Effects of sequence edits on a nanobody against a bacterial immunity protein

The starting design is a nanobody (VHH) modelled against a bacterial Immunity protein 30 domain-containing protein, where it sits across several helices and their adjoining loops. All structures and binding effects described here are model predictions, and experiments might show something different.

Target sequence: MKIEKIEYLRNQKQGIIDDLRVCISYTPNRDNDLLCFMEQYLKADIKKRSSLLKEIKKCINGEEYENPFLNYYYYNEKDIEELDLILDNFIDNIKDLNNSNNSLDIEIEVIIIETICKINELHDKCLGELIDSWRDERLTDLIDIACKDRGYENAIDIIKGKKLW

Starting design: QVQLQESGGGLVQAGGSLRLSCTTSGLTDDTTHMSWFRQAPGEEREFVGAIRLEDDRTDYADSVKGRFTISRDNAKNTFYLQMNSLKTEDTAVYYCAARVRLDGVRPPHAEYWGQGTQVTVSS

In silico complex, binder last:
Amino acid sequence: MKIEKIEYLRNQKQGIIDDLRVCISYTPNRDNDLLCFMEQYLKADIKKRSSLLKEIKKCINGEEYENPFLNYYYYNEKDIEELDLILDNFIDNIKDLNNSNNSLDIEIEVIIIETICKINELHDKCLGELIDSWRDERLTDLIDIACKDRGYENAIDIIKGKKLW
Amino acid sequence: QVQLQESGGGLVQAGGSLRLSCTTSGLTDDTTHMSWFRQAPGEEREFVGAIRLEDDRTDYADSVKGRFTISRDNAKNTFYLQMNSLKTEDTAVYYCAARVRLDGVRPPHAEYWGQGTQVTVSS
């Protein structure tokens, strides 16, 4: 696996980790927070829309508004660090595989299954709130891209069969 | 729509116990968790604990673990926070909240809040 591919995979992983951190280490950014409120507004029911409109107006008027990430308390920094380690170990294990091994596909499958099982345990510890659909898509892509670089095409099927998120 | 009403707050002496109730209506299959938060004057709202509605698994903030217990009574559409071994630092307004999944947005959920109930722990 080339250094450029490894850097790409670690950057994709970092995007997931950064998304988790933003939710628990909130620093106000008026433009980003306004966007979050507006996206919530488009999907919310009528009652929640009224409350969101108040926060949108506060953002626009330069007034104090509530943190749009206020309710991301089901995981903490230790949980994020554990996921970070799980994903770094996955990348390292795929990177360090011996190309001359006749059982390469089996080794890749074992690495995928072990990684998914560790994420399943951590996700359940967090009451099912660690991996949402946005993170699920990016985790799936990260694992699939890494495995395809080693010639393994079936990672998505394994992930779908084993994930609990 | 989702509506939540807390009750059961009041004045209690340190070392005592109190049970809060959160009466709910309008919960749907998209409602994933019920939680309790608290807020003391001049402080940020603090997570207390949550129950996952799928399987009733619970989790608690370290500051209340072993002293507080969340439970529910589905027949009454009510969630409870049993608070034991109360301390003066537990004095706060307590809120229940319902988390509802919202597909395709960030953050991928909305929280619905009750009005709050005051708990005051005297020494």

Residues are numbered sequentially along each chain, without an antibody numbering scheme. The binder's CDR2 faces target D124 and L127, while CDR1 lies against target Y74, L127 and E129. CDR3 reaches the target's acidic D19, E129 and D132, its aromatic loop from F69 to Y74, and its stretch from E39 to K48. Binder framework residue F47 also meets the aromatic loop.

Each design is made from, and compared with, the best design so far, called the parent. Edited residues always belong to the binder and their contact partners to the target.

(1) The first design combines R57H in CDR2 with P108L in CDR3. R57 forms a salt bridge with target D124 and rests against L127, while P108 touches D132. The pair is predicted to be strongly deleterious. No reliable pose emerges. Histidine is shorter than arginine and mostly uncharged, so a lost salt bridge is one possible cause.

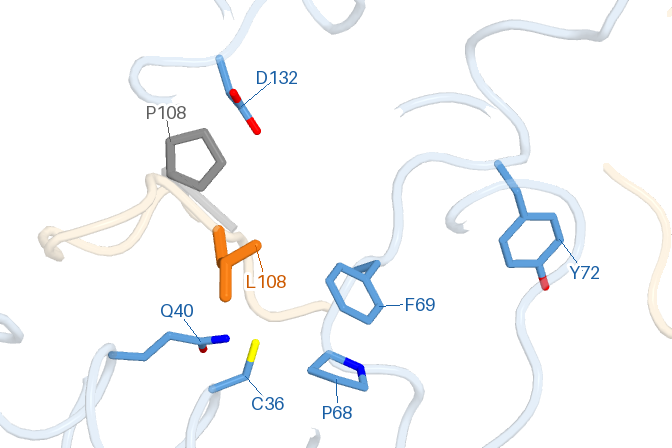
P108L beside target Q40, F69, Y72 and D132, with the old side chain gray, the new one orange and target residues blue. Throughout, dashed lines are the polar contacts of just the one model drawn; the text follows the consensus of the predictions, so the two can differ.

(2) R106S and H109W both alter CDR3. R106 forms salt bridges with target D19 and D132 and lies against W134, and H109 touches N71 and Y72. The result is predicted to be severely damaging, and the binder cannot be placed with confidence. Serine cannot replace arginine's charge pairing, although the bulky tryptophan may also contribute.

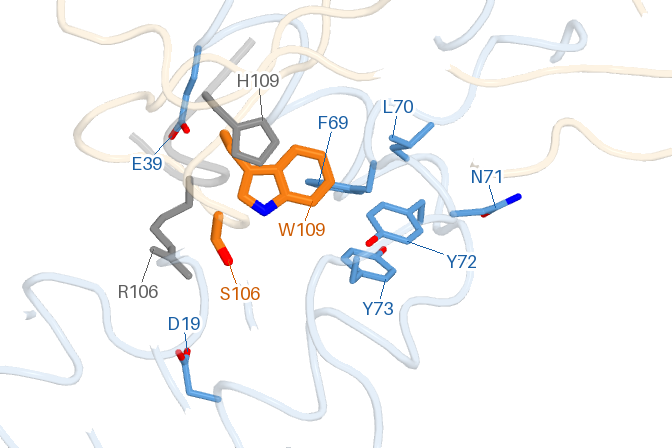
R106S and H109W with target D19, F69, N71 and Y72.

(3) R57Y and R106T replace the arginine paired with target D124 and the one paired with D19 and D132. Together they are predicted to be highly deleterious. The pose is too uncertain to assign contacts, but removing positive charge opposite both acidic patches is a plausible cause.

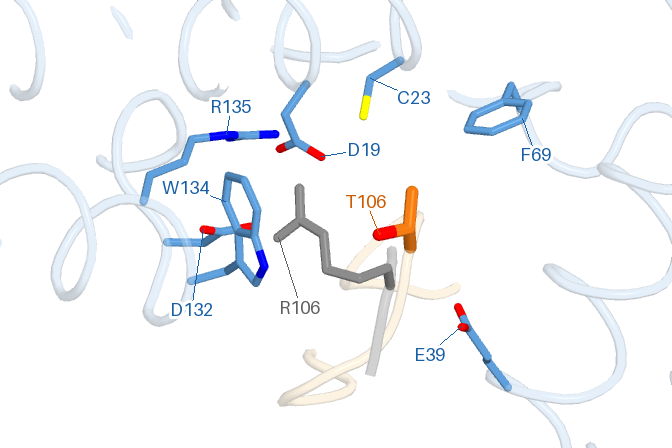
R106T with target D19, D132, W134 and R135.

(4) In CDR3, R99M changes a residue that pairs with target E129 and touches Y74, and Y112K changes one that hydrogen-bonds to D45 and rests on K48. This combination is predicted to be strongly damaging, with no dependable pose. Methionine cannot form the salt bridge, and the new lysine may be repelled by target K48.

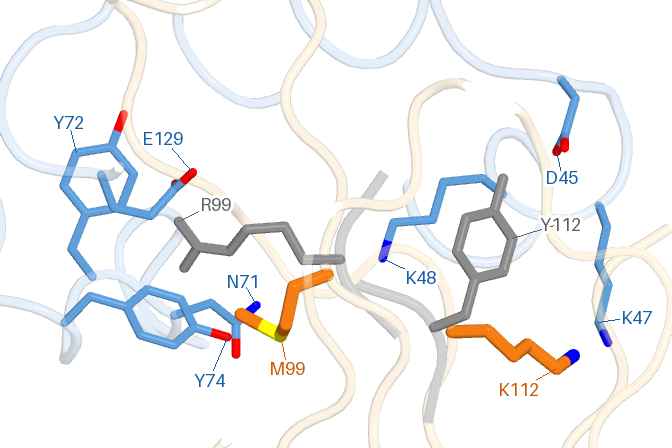
R99M and Y112K laid onto the parent's pose, near target D45, K48, Y74 and E129.

(5) H33Y in CDR1 accompanies R106F. H33 sits among target Y74, L127 and E129 and hydrogen-bonds to the L127 backbone, while R106 bridges D19 and D132. The edits are predicted to be severely deleterious, and placement is uncertain. Tyrosine may crowd the histidine's site, and phenylalanine offers the aspartates no charge.

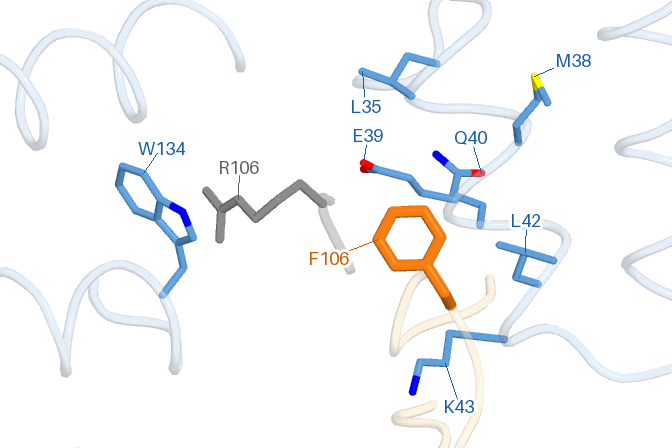
R106F laid onto the parent's pose, near target E39, K43 and W134.

(6) H33N changes the same histidine beside target Y74, L127 and E129, and E54K changes a CDR2 residue with no persistent contact. The pair is predicted to be beneficial, and this design becomes the parent. N33 keeps the Y74 contact and the bond to the L127 backbone, and adds a hydrogen bond to E129. K54 only grazes L164. Elsewhere, binder T32 and D103 gain hydrogen bonds to target E129 and S133, respectively. A compact polar residue at 33 and less negative charge near an acidic surface could each help, but their effects cannot be separated.

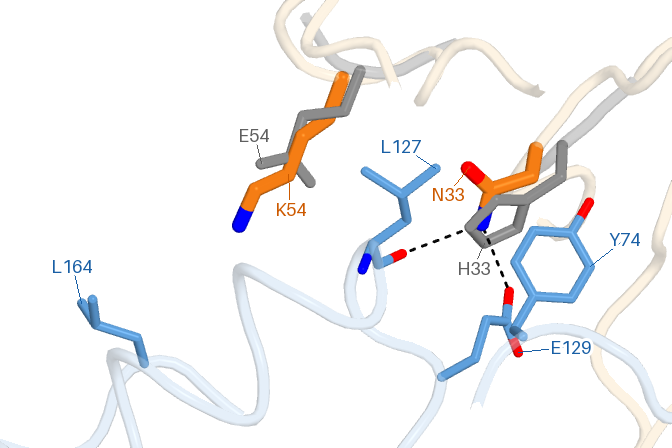
H33N and E54K with target Y74, L127, E129 and L164.

(7) H109R and A110V alter neighbours in CDR3. In the new parent, the H109 backbone hydrogen-bonds to target Q40 and A110 touches K48. The change is predicted to be strongly deleterious. R109 only brushes D132, V110 scarcely meets K48, and binder R106 loses its close packing against D19. The larger side chains may unseat this part of the loop.

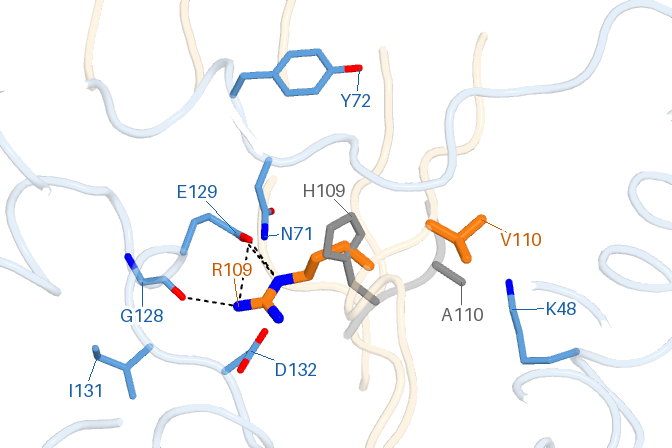
H109R and A110V with target K48, N71, Y72 and D132.

(8) D103Y replaces the CDR3 residue bonded to target S133, and R106T replaces the partner of D19 and D132. This pairing is predicted to be highly damaging. The pose shifts, with Y103 against W134 and T106 against V22. Binder R101 picks up a salt bridge to D19, which apparently does not make up for the lost polar contacts.

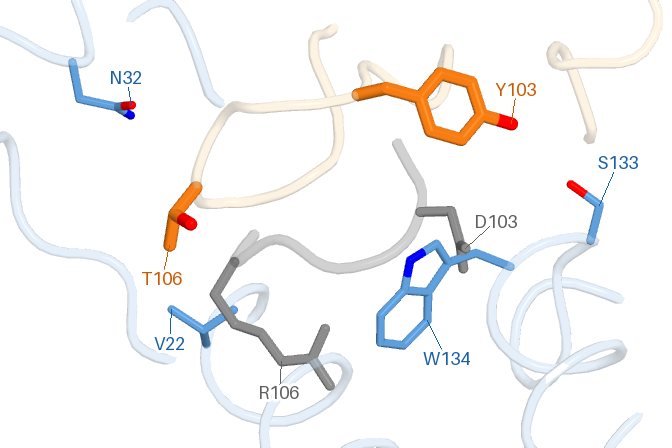
D103Y and R106T near target V22, S133 and W134, with the parent laid onto the new pose.

(9) S35W changes a CDR1 residue in slight contact with target Y74. P107Y changes a CDR3 proline that rests on Q40, P68 and F69 and bonds to Q40 through its backbone. The edits are predicted to be severely damaging. In a shifted pose, W35 meets Y72 and E129, Y107 meets C36 and F69, and binder N33 and A50 lose Y74. The large rings probably do not fit the original arrangement.

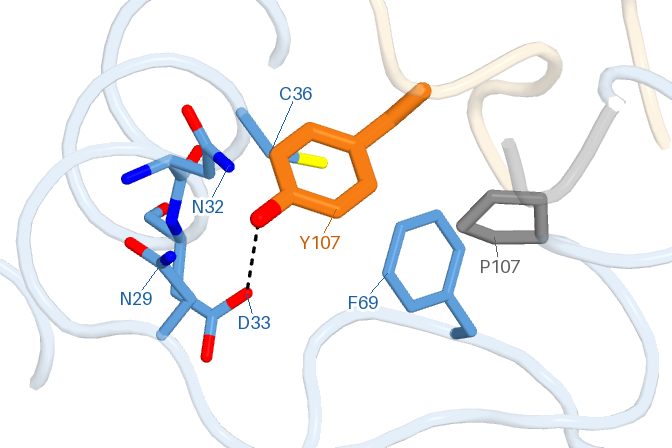
P107Y near target C36 and F69, with the parent laid onto the new pose.

(10) S35P is paired with R99K. S35 lightly touches target Y74, while R99 contacts Y74, pairs with E129 and hydrogen-bonds to the N71 backbone. The outcome is predicted to be deleterious. P35 lies against Y74 and K99 keeps the salt bridge, but the N71 bond disappears and binder A110 loses K48. Lysine may preserve arginine's charge without its hydrogen-bonding reach, or proline may strain the backbone.

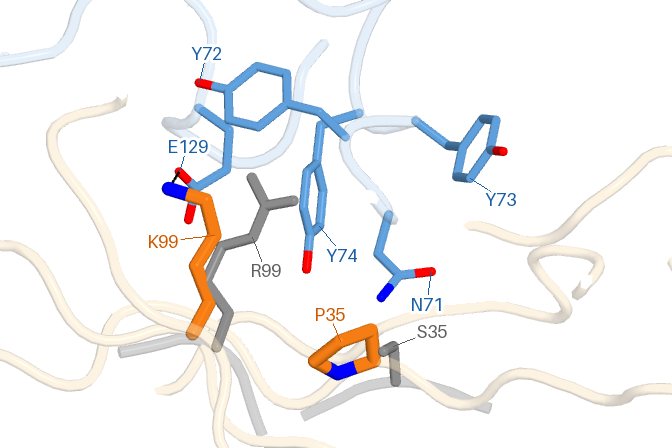
S35P and R99K with target N71, Y72, Y74 and E129.

(11) D55N changes a CDR2 residue with no stable contact in the parent, and H109F changes the residue whose backbone bonds to target Q40. These edits are predicted to be advantageous, and both are carried into a new parent. N55 hydrogen-bonds to D124, and F109 settles against N71 and Y73. Binder K54 gains a bond to the L164 backbone and binder F47 gains contact with Y74, although binder T32 loses its bond to E129. A neutral amide plausibly suits D124 better than another acid, and a phenyl ring may suit the aromatic loop. Neither edit can be credited alone.

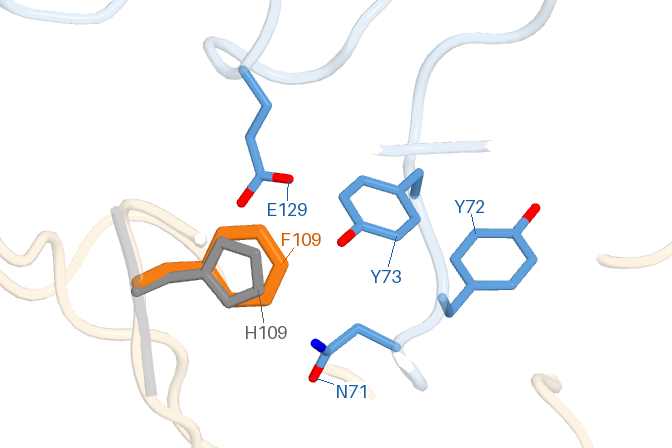
H109F with target N71, Y72, Y73 and E129.

(12) R99Q is combined with A110K. R99 now bonds to the target Y72 backbone as well as engaging Y74 and E129, and A110 touches K48. The combination is predicted to be strongly deleterious. Q99 rests against Y72 and Y74 without a salt bridge, K110 finds no lasting partner, and binder F37 and F47 lose Y72. Removing positive charge beside E129 and adding it beside K48 could both be costly.

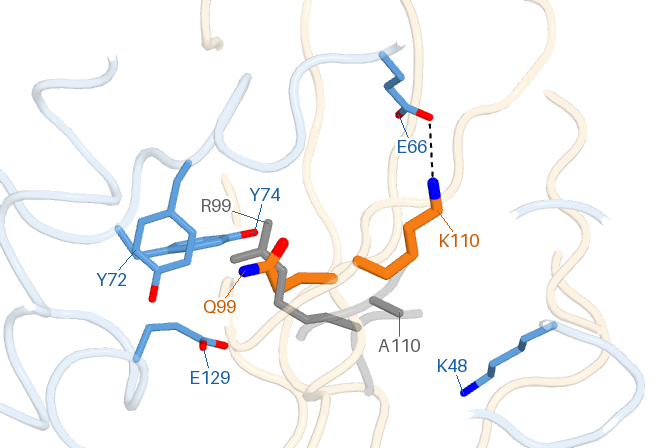
R99Q and A110K with target K48, Y72, Y74 and E129.

(13) T58I in CDR2 and P108V in CDR3 alter residues that only graze target L127 and D132, respectively. They are predicted to be severely damaging, and no reliable pose results. Such slight contacts do not explain the outcome, though the proline may help shape CDR3.

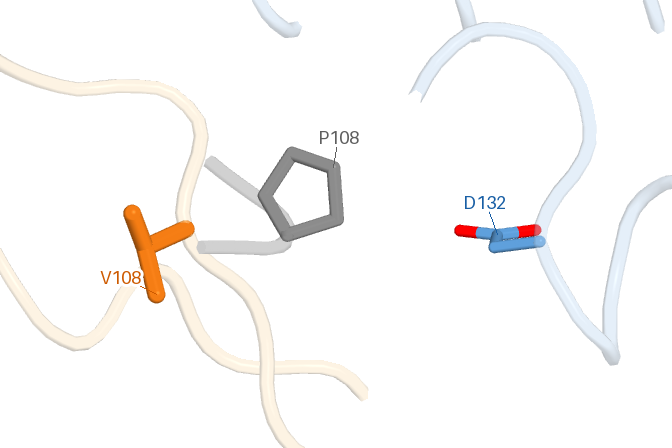
P108V beside target D132.

(14) N33G removes the side chain that meets target Y74 and the L127 backbone. R57H replaces an arginine that now pairs with E121 and D124 and lies along K125 and L127. The pair is predicted to be highly deleterious, leaving the binder's position unresolved. Both replacements are probably too short to maintain the contacts around L127, and histidine also gives up the charge.

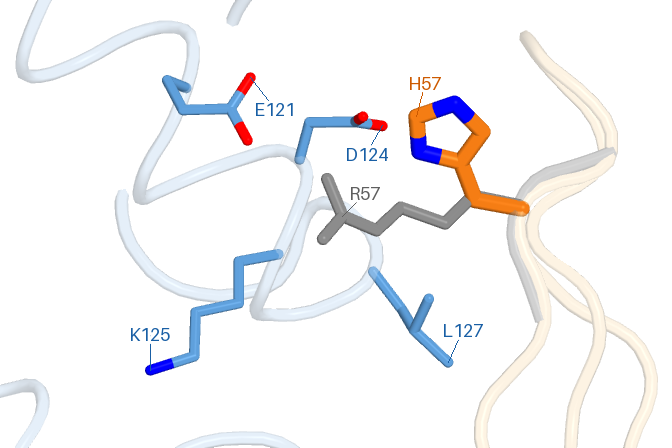
R57H laid onto the parent's pose, near target E121, D124, K125 and L127.

(15) N55F replaces the amide bonded to target D124, and F109Y adds a hydroxyl to the ring against N71 and Y73. This change is predicted to be strongly damaging. The binder adopts a different pose, in which F55 has no consistent partner and Y109 touches C23 and Y73 and hydrogen-bonds to D132. The lost D124 bond or the hydroxyl's need for a polar partner might drive the move.

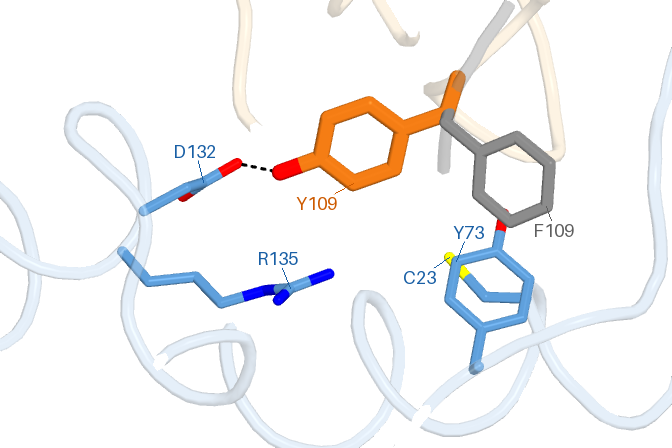
F109Y near target C23, Y73 and D132, with the parent laid onto the new pose.

(16) R99V and D103T both fall in CDR3. R99 engages target Y72, Y74 and E129, while D103 bonds to S133 and, through its backbone, to K43. The result is predicted to be severely deleterious, with no trustworthy pose. Valine lacks the length and charge to pair with E129, and both branched side chains may distort the loop.

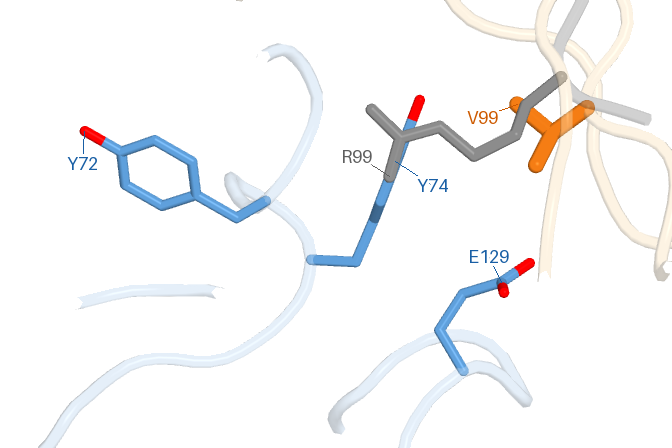
R99V with target Y72, Y74 and E129.

(17) R106M changes the arginine that pairs with target D19 and D132 and touches F69, and P108H changes the proline that skims D132. Together they are predicted to be highly damaging. M106 retains only F69, H108 lies against D132 and W134, and binder F37 and F47 lose Y72. The added packing seems a poor substitute for the salt bridges.

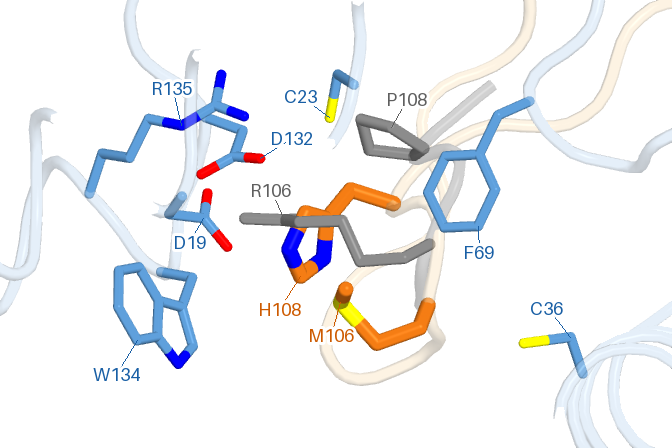
R106M and P108H with target D19, F69, D132 and W134.

(18) K54L replaces the lysine bonded to the target L164 backbone, and P108R replaces the proline near D132. The edits are predicted to be deleterious. L54 makes no sustained contact, while R108 forms salt bridges with D19 and D132 and touches W134, close to the like-charged R135. Binder F37 and F47 trade Y72 for Y73, and F47 also loses Y74. The lost L164 bond or an altered loop shape may outweigh the new salt bridges.

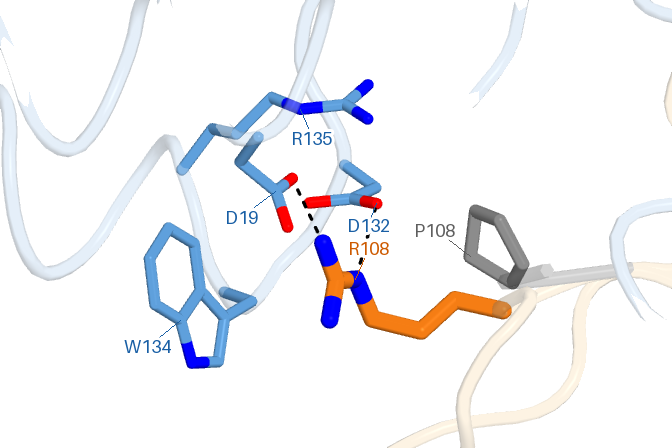
P108R with target D19, D132, W134 and R135.

The best design overall is design 11, which carries H33N, E54K, D55N and H109F. Relative to the start, these edits together are predicted to be strongly beneficial, and the interface is modelled with confidence.

Final design: QVQLQESGGGLVQAGGSLRLSCTTSGLTDDTTNMSWFRQAPGEEREFVGAIRLKNDRTDYADSVKGRFTISRDNAKNTFYLQMNSLKTEDTAVYYCAARVRLDGVRPPFAEYWGQGTQVTVSS

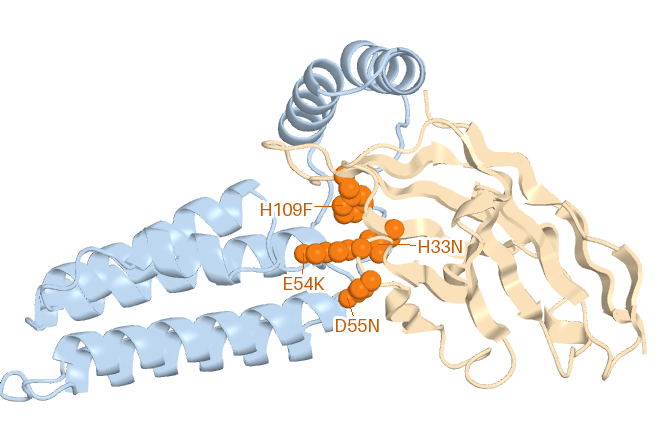
The final complex, with the target pale blue, the binder pale orange and side chains that differ from the start as orange spheres.

Because the edits come in pairs, preferences at single positions remain inferences. The predictions favor arginines facing the target's acidic patches: binder R57 at E121 and D124, R99 at E129, and R106 at D19 and D132. Every design that replaces one fares worse, even with lysine at 99. Around them, the predictions favor small amides at binder positions 33 and 55, bonding to the target L127 backbone and D124, and lysine at 54, reaching the L164 backbone. Against the target loop from N71 to Y74, they favor phenylalanine at 109, alongside the unedited framework residues F37 and F47.

The predictions also favor keeping binder P107 and P108, which may hold CDR3 in shape, along with D103 near target S133, and A110 and Y112 near K48. They argue against bulky rings at 33, 35, 55 and 107, against lysines beside target K48, and against gaining new contacts at the expense of the established salt bridges and aromatic packing.